Substitutions in a nanobody designed against an ASCH domain-containing protein

The nanobody covered a surface formed by several strands, a helix and nearby loops of its target, an ASCH domain-containing protein from Pseudomonadota. All structures and binding outcomes described here were computed, and none was tested by experiment.

Target sequence: MIHRLKILPEYFEAVKQKVKRAEFRKNDRDFKVGDLLLLEEYDKTNNQYTGRFILVRITHVTDLADWAAGYVMLSIDNLSSGKALRVTKSNER

Starting nanobody: QLQLVESGGGLVQAGGSMRLSCAASRNIVNMLVGWHRQAPGKQRELVAKIYYDSEDYADSVKGRFTISRDNTKNTVYLQMNSLKVEDTAVYYCAALDPATLQKYWGQGTQVTVSS

A model of the two together, with the target as the first chain:
Amino acid sequence: MIHRLKILPEYFEAVKQKVKRAEFRKNDRDFKVGDLLLLEEYDKTNNQYTGRFILVRITHVTDLADWAAGYVMLSIDNLSSGKALRVTKSNER
Amino acid sequence: QLQLVESGGGLVQAGGSMRLSCAASRNIVNMLVGWHRQAPGKQRELVAKIYYDSEDYADSVKGRFTISRDNTKNTVYLQMNSLKVEDTAVYYCAALDPATLQKYWGQGTQVTVSS
Repeated sequence: MIHRLKILPEYFEAVKQKVKRAEFRKNDRDFKVGDLLLLEEYDKTNNQYTGRFILVRITHVTDLADWAAGYVMLSIDNLSSGKALRVTKSNER
Repeated sequence: QLQLVESGGGLVQAGGSMRLSCAASRNIVNMLVGWHRQAPGKQRELVAKIYYDSEDYADSVKGRFTISRDNTKNTVYLQMNSLKVEDTAVYYCAALDPATLQKYWGQGTQVTVSS
């Protein structure tokens, strides 16, 4: 229902500004319309989450079988964004 | 209209390296870009893709191939290391516009890996 995904800081801004409106992923999590993606900003240089996040909803799932078997395009719509008061170690990838 | 032109293919010895380039006729920052390959008698397969911060690779090339891009040159690259004879194929640059689902294909570049 909620899928947690890492996002690098420069692409976090692209999603926040609605320039990046899709995700392309292997369909390894049974993504469905109405599912939520929690995009958590991750600083790769320091190997830690910054605390910023964007919550988006999957509005459409496009099968890419004719371009890349096993992959889907997830169309997304921004719901909310924020920042946690502390940075925690995440087990999600 | 978008045009994709591959370059950098050729003959290389097994264990060697080669870098492919895909030059686009306009900005492709917002597009999914991939490298596909087709060996004789086989189906075309995706070997690498890049979209914003998302990269992924076919299992057969993981650790050996790296996709990257230079948005100032509208160019996507495929760095191929530790090449094997089974990497011999025509390599195609391809792009998909997520807004329209329009697909674009280059004409391909031959890569031949000799033992």

Residues were numbered sequentially along each chain, without an antibody numbering scheme, and belong to the binder unless labelled as the target's. In the starting model, L32, H36, L46, A94 and K103 surrounded target W67, and K103 formed a salt bridge with target D66. Of the three binding loops, CDR1 touched target F24 and W67, CDR2 reached from target Y71 to Y11, and CDR3 extended over target T62 and M73. Each mutant was made from, and compared with, the best design up to that point, called the baseline.

Mutant 1. The substitutions were K to W at position 49, Y to W at position 52 and L to F at position 96. K49 had touched target Y71, Y52 had met target Y11 and K20, and L96 had only grazed the surface. When they were introduced, predicted affinity rose, and this mutant became the baseline. W49 added target F24, W52 added target A14 and V19 while losing a backbone hydrogen bond, and F96 settled against target T62, L64 and M73. The larger rings probably covered nonpolar surface more fully, although their separate shares were unresolved.

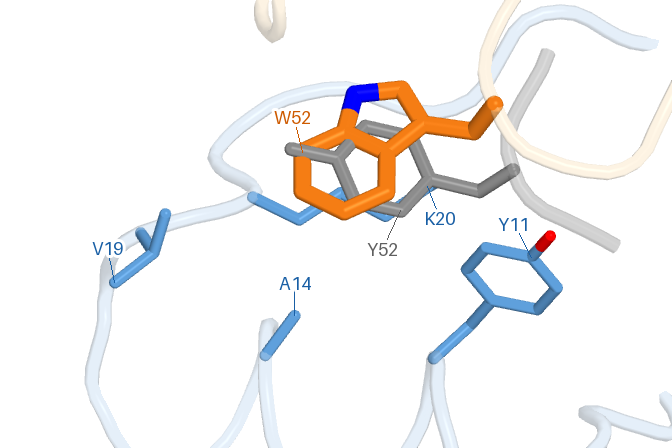
Y to W at position 52, with the old side chain in gray, the new one in orange and target Y11, A14, V19 and K20 in blue. Each close-up shows one of several predicted models, with close polar atoms joined by dashes; the discussion ignores those that don't recur across predictions.

Mutant 2. S was changed to E at position 54, where the CDR2 serine had made no stable contact. Given this substitution, the nanobody was expected to bind better, and E54 was carried forward. It lay against target Y11 and hydrogen-bonded to it through its backbone, while W52 lost contact with that ring and N30 lost a hydrogen bond to target V19. The longer side chain may have helped seat the loop against the helix.

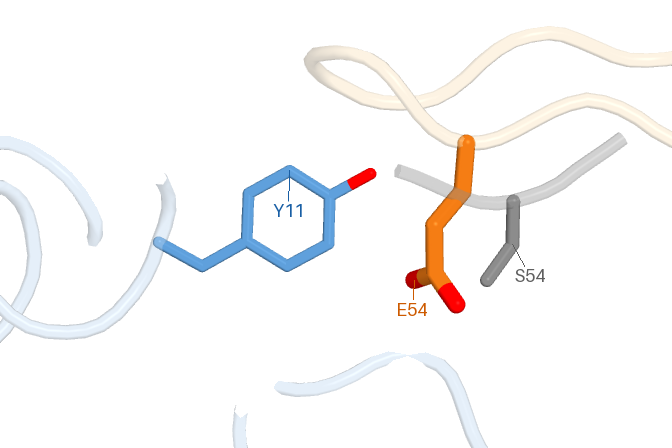
S to E at position 54, beside target Y11.

Mutant 3. This mutant combined N to T at position 30 with D to G at position 53. N30 had brushed target V19, and D53 had rested on target Y11. According to the prediction, it bound better than the baseline, which it replaced. T30 remained peripheral, G53 kept the backbone hydrogen bond to target Y11, and W52 took over from E54 in packing against that ring. Glycine may have let the loop adjust, but neither substitution was tested alone.

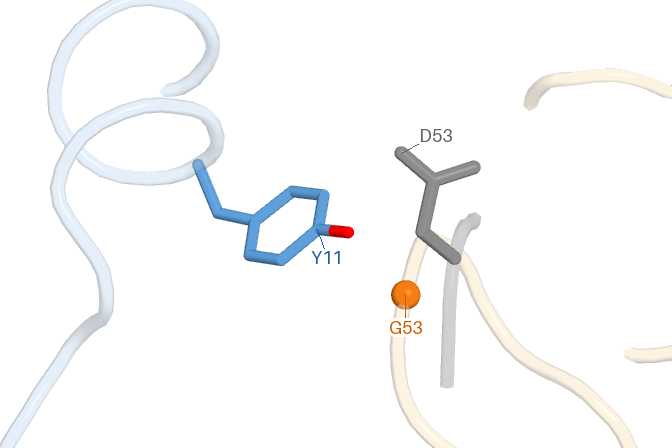
D to G at position 53, beside target Y11.

Mutant 4. The substitutions were V to P at position 33, W to A at position 49 and G to L at position 53. V33 had grazed target W67, W49 had covered target F24, W67 and Y71, and G53 had bonded to target Y11. The computed effect on binding was strongly unfavorable. A49 made no lasting contact, while L53 reached target E10 and Y11. Loss of the large ring, or backbone strain from proline, could have been responsible.

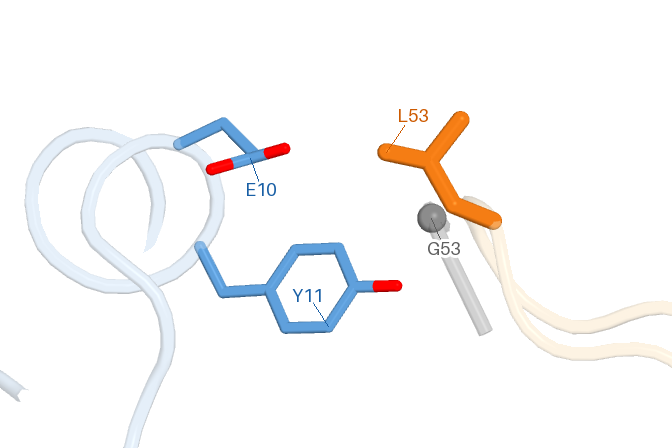
G to L at position 53, with target E10 and Y11.

Mutant 5. Two reversions, T to N at position 30 and W to K at position 49, accompanied Y to F at position 51. Y51 had touched target A22, F24 and M73 and hydrogen-bonded to the backbone of target A22. With these in place, predicted affinity fell sharply. F51 kept the packing but lacked the hydroxyl for that bond, and K49 missed target Y71. The lost hydrogen bond was a plausible contributor, though not an isolated one.

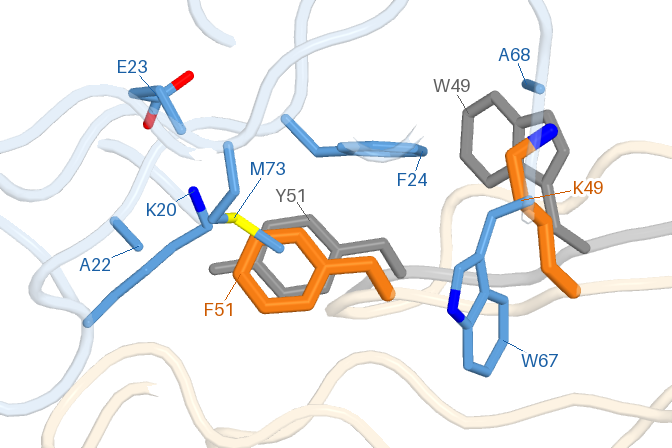
Y to F at position 51 and W to K at position 49, with target residues including A22, F24, W67 and M73.

Mutant 6. T to N at position 30 and W to K at position 49 were joined by Q to K at position 102. Of the old residues, only W49 had made substantial contact. So altered, the nanobody was expected to bind worse. K102 stayed clear of the target, and K49 retained target F24 and W67 but not Y71. H36 also lost its hydrogen bond to the backbone of target W67, suggesting that lysine at position 49 unsettled the neighbouring framework.

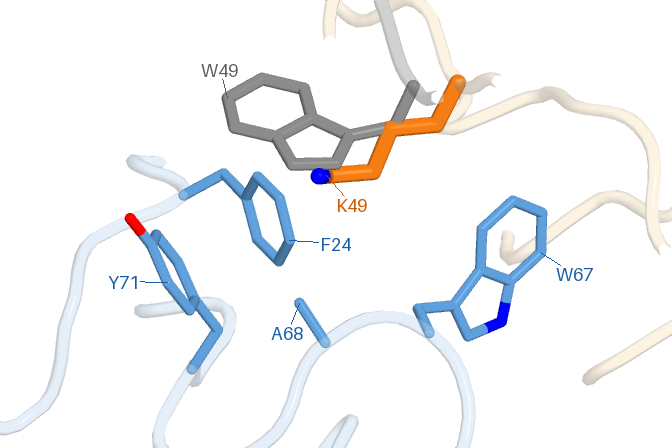
W to K at position 49, with target F24, W67, A68 and Y71.

Mutant 7. F was changed to T at position 96, where the CDR3 ring had lain against target T62, L64 and M73. The prediction placed this mutant far below the baseline. T96 hydrogen-bonded to target W67 but gave up the ring's packing, and Y51, P98 and L101 also lost contacts. A small polar side chain apparently could not replace hydrophobic bulk here, even with a new hydrogen bond.

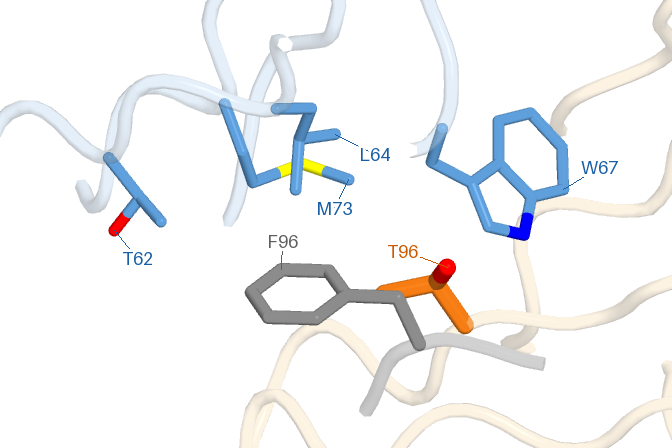
F to T at position 96, with target T62, L64, W67 and M73.

Mutant 8. The substitutions were Y to V at position 51, W to K at position 52 and L to Y at position 101. Y51 had bonded to target A22, W52 had spanned target Y11, A14, V19 and K20, and L101 had touched target H60. Their modelled effect was highly unfavorable. V51 lost its hold and K52 only skimmed the surface, although Y101 added target T62. Removing both CDR2 rings probably outweighed that gain.

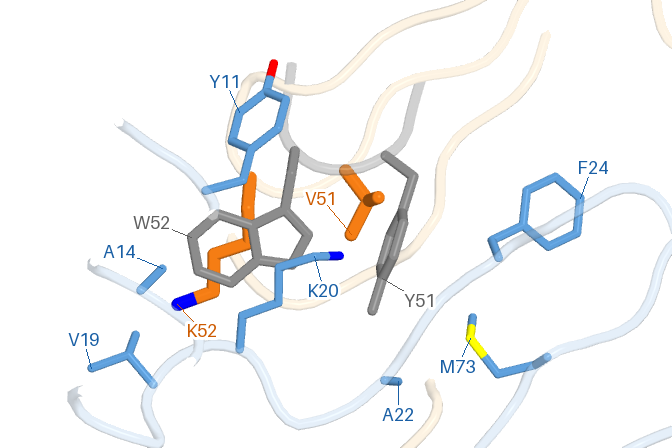
W to K at position 52 and Y to V at position 51, with target residues including Y11, V19, A22 and F24.

Mutant 9. G was changed to Y at position 34, where glycine had scarcely reached target W67. When tyrosine was introduced, predicted affinity dropped steeply. Y34 pressed against target W67 and no other contact changed, so the contacts did not explain the result. A bulky ring may have crowded an already occupied site.

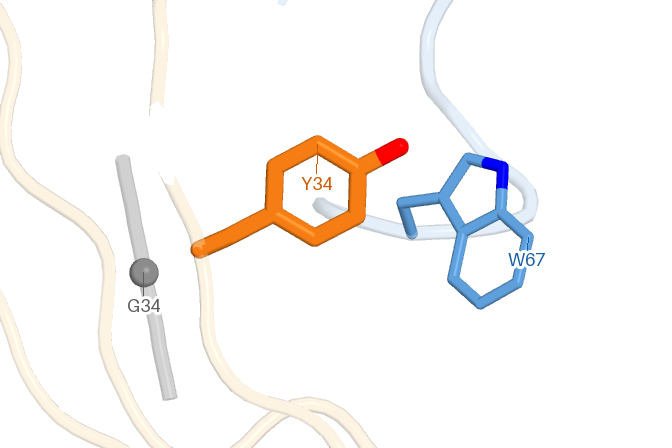
G to Y at position 34, beside target W67.

Mutant 10. W to K at position 49 was paired with K to R at position 103. W49 had covered target F24, W67 and Y71, and K103 had paired with target D66. Given both, the nanobody was expected to bind about as well as the baseline, which was retained. K49 again missed target Y71, and H36 lost its hydrogen bond. R103 kept the salt bridge and added a hydrogen bond to the backbone of target D63. Either arginine offset a loss at position 49, or lysine there cost little.

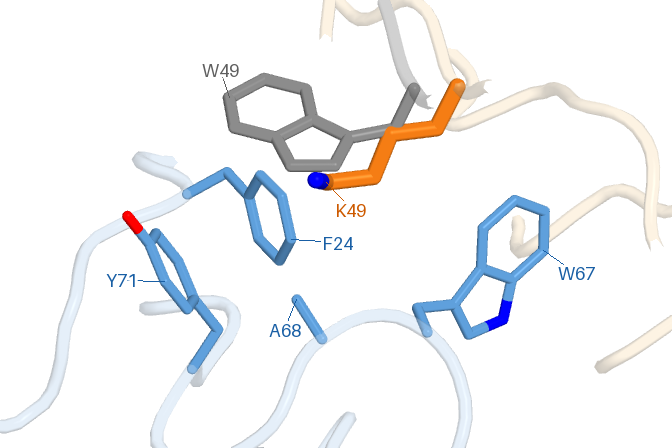
W to K at position 49, near target F24, W67, A68 and Y71.

Mutant 11. This mutant carried G to F at position 34 and F to N at position 96. G34 had bordered target W67, and F96 had covered target T62, L64 and M73. According to the prediction, it bound far worse. F34 met target W67 while L32 and L46 lost it, and N96 made only glancing contacts. Both substitutions probably contributed, since similar single changes had each been unfavorable.

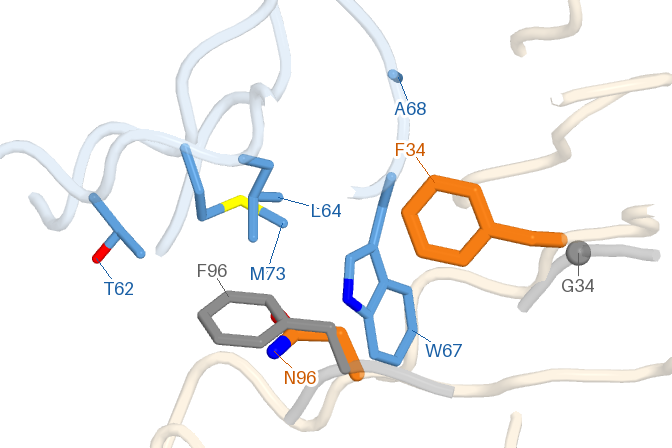
F to N at position 96 and G to F at position 34, with target T62, L64, W67, A68 and M73.

Mutant 12. The substitutions were L to I at position 32, G to W at position 53 and F to N at position 96. L32 had touched target F24, W67 and M73, sharing the last with F96, and G53 had bonded to target Y11. The computed effect was markedly unfavorable. I32, N96 and Y51 all lacked contact with target M73, and packing of W53 against target Y11 apparently could not compensate.

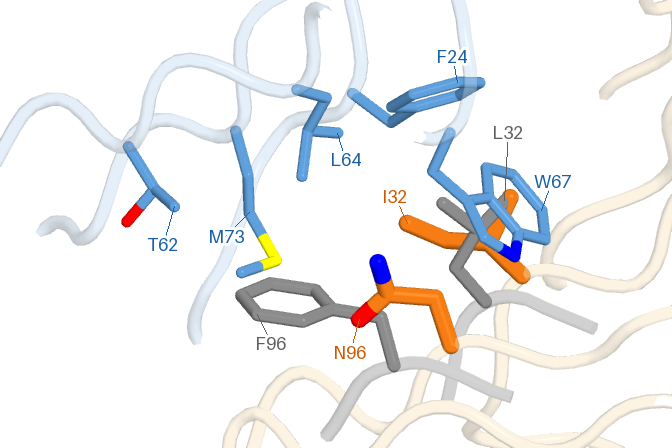
L to I at position 32 and F to N at position 96, with target F24, T62, L64, W67 and M73.

Mutant 13. L was changed to M at position 32, in CDR1, where leucine had sat among target F24, W67 and M73. With methionine in place, predicted affinity fell greatly. M32 kept the same partners and F96 gained target W67, but H36 lost its hydrogen bond. That bond was also absent in the neutral mutant 10, so the contacts explained the drop poorly. Leucine's branched, less flexible shape may have fitted better.

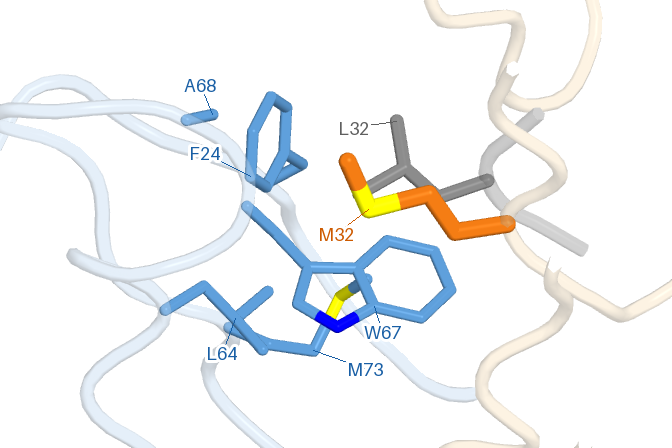
L to M at position 32, with target F24, L64, W67, A68 and M73.

Mutant 14. P was changed to L at position 98, where proline had rested on target A22 and M73. Given leucine, the nanobody was expected to bind much worse. L98 retained only target A22, and L101 lost target H60. The rigid proline probably held CDR3 in a shape suited to the target's strands.

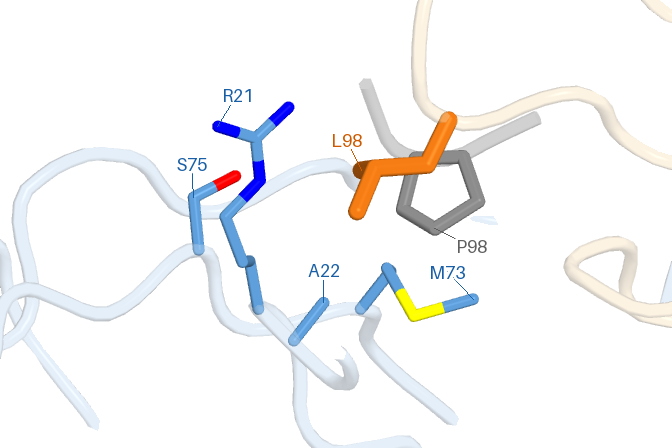
P to L at position 98, with target R21, A22, M73 and S75.

Mutant 15. The substitutions were W to S at position 49, G to Y at position 53 and A to S at position 94. W49 and A94 had flanked target W67, and G53 had bonded to target Y11. By the prediction, this mutant bound worse than the baseline. Both serines still touched target W67, and Y53 met target E10 and Y11. S49 fell short of target F24 and Y71, so reduced aromatic packing was one possible cause.

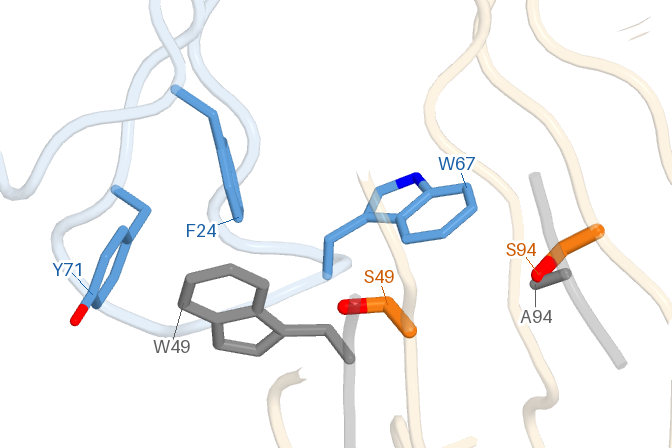
W to S at position 49 and A to S at position 94, with target F24, W67 and Y71.

Mutant 16. This mutant combined T to G at position 30, W to K at position 49 and G to E at position 53. T30 had brushed target V19, W49 had reached target Y71, and G53 had bonded to target Y11. The modelled effect was unfavorable. All of those interactions disappeared, as did the H36 hydrogen bond, and the cost may have been shared among the substitutions.

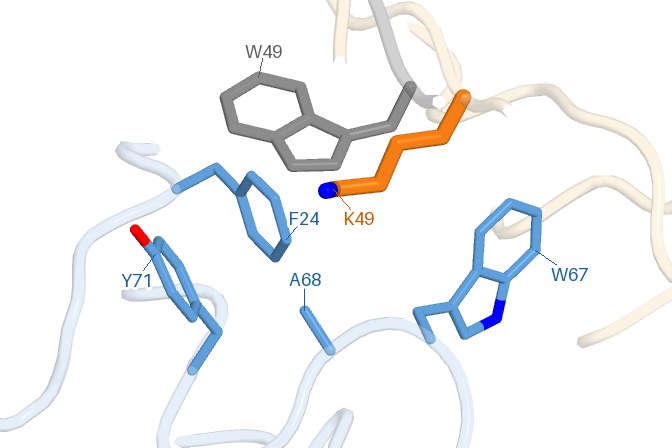
W to K at position 49, alongside target F24, W67, A68 and Y71.

Mutant 17. L to S at position 32 was paired with F to W at position 96, replacing residues that had both touched target M73. When these were introduced, predicted affinity fell. S32 hydrogen-bonded to target W67 and W96 spread over target F24, L64, W67 and M73, but L46 lost its packing and H36 its hydrogen bond. The larger ring may have partly filled the space leucine left, at some cost to the framework's fit.

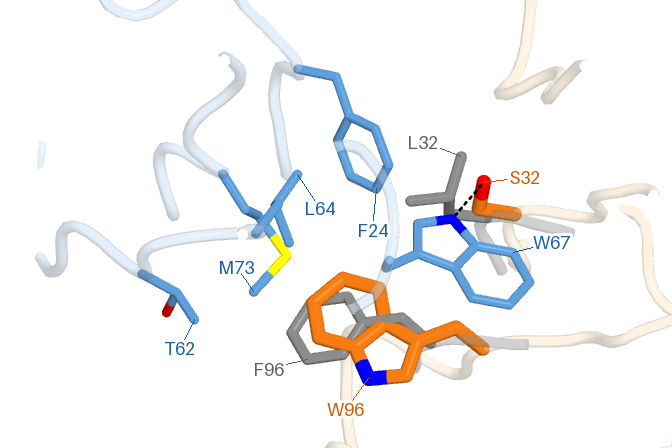
F to W at position 96 and L to S at position 32, with target F24, T62, L64, W67 and M73.

The best design overall was mutant 3, which had accumulated T30, W49, W52, G53, E54 and F96. Its interface was modelled with confidence, and it was predicted to bind far better than the starting nanobody.

Final nanobody: QLQLVESGGGLVQAGGSMRLSCAASRNIVTMLVGWHRQAPGKQRELVAWIYWGEEDYADSVKGRFTISRDNTKNTVYLQMNSLKVEDTAVYYCAAFDPATLQKYWGQGTQVTVSS

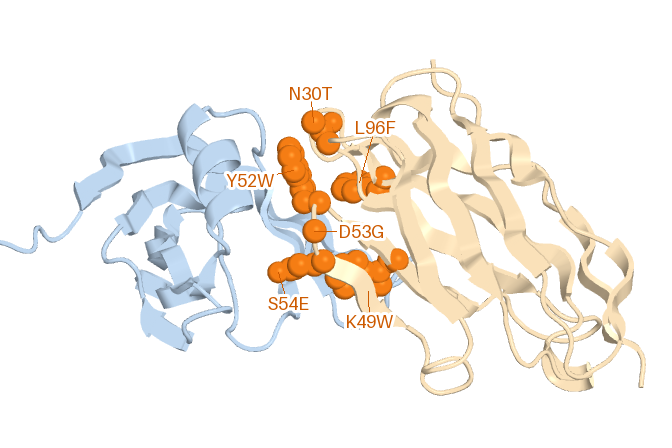
The whole final complex, with the target in pale blue, the binder in pale orange and side chains that differ from the start as orange spheres.

Taken together, the predictions favored closely fitted hydrophobic cover over target F24, L64, W67 and M73. Single substitutions gave the clearest support for leucine at position 32, phenylalanine at position 96, proline at position 98 and glycine at position 34. H36, L46, A94 and W105 completed the enclosure of target W67, and a positive side chain at position 103 paired with target D66.

In CDR2, they favored tyrosine at position 51 to bond with the backbone of target A22, tryptophan at position 52 between target Y11 and K20, and glycine and glutamate at positions 53 and 54. Tryptophan suited position 49, although lysine was tolerated alongside R103. Except for E54, these preferences came from combined substitutions and were less certain. The changes to avoid, on these predictions, were bulk at position 34, small polar residues at position 96, removal of the CDR2 rings or of P98, and even a conservative replacement of L32.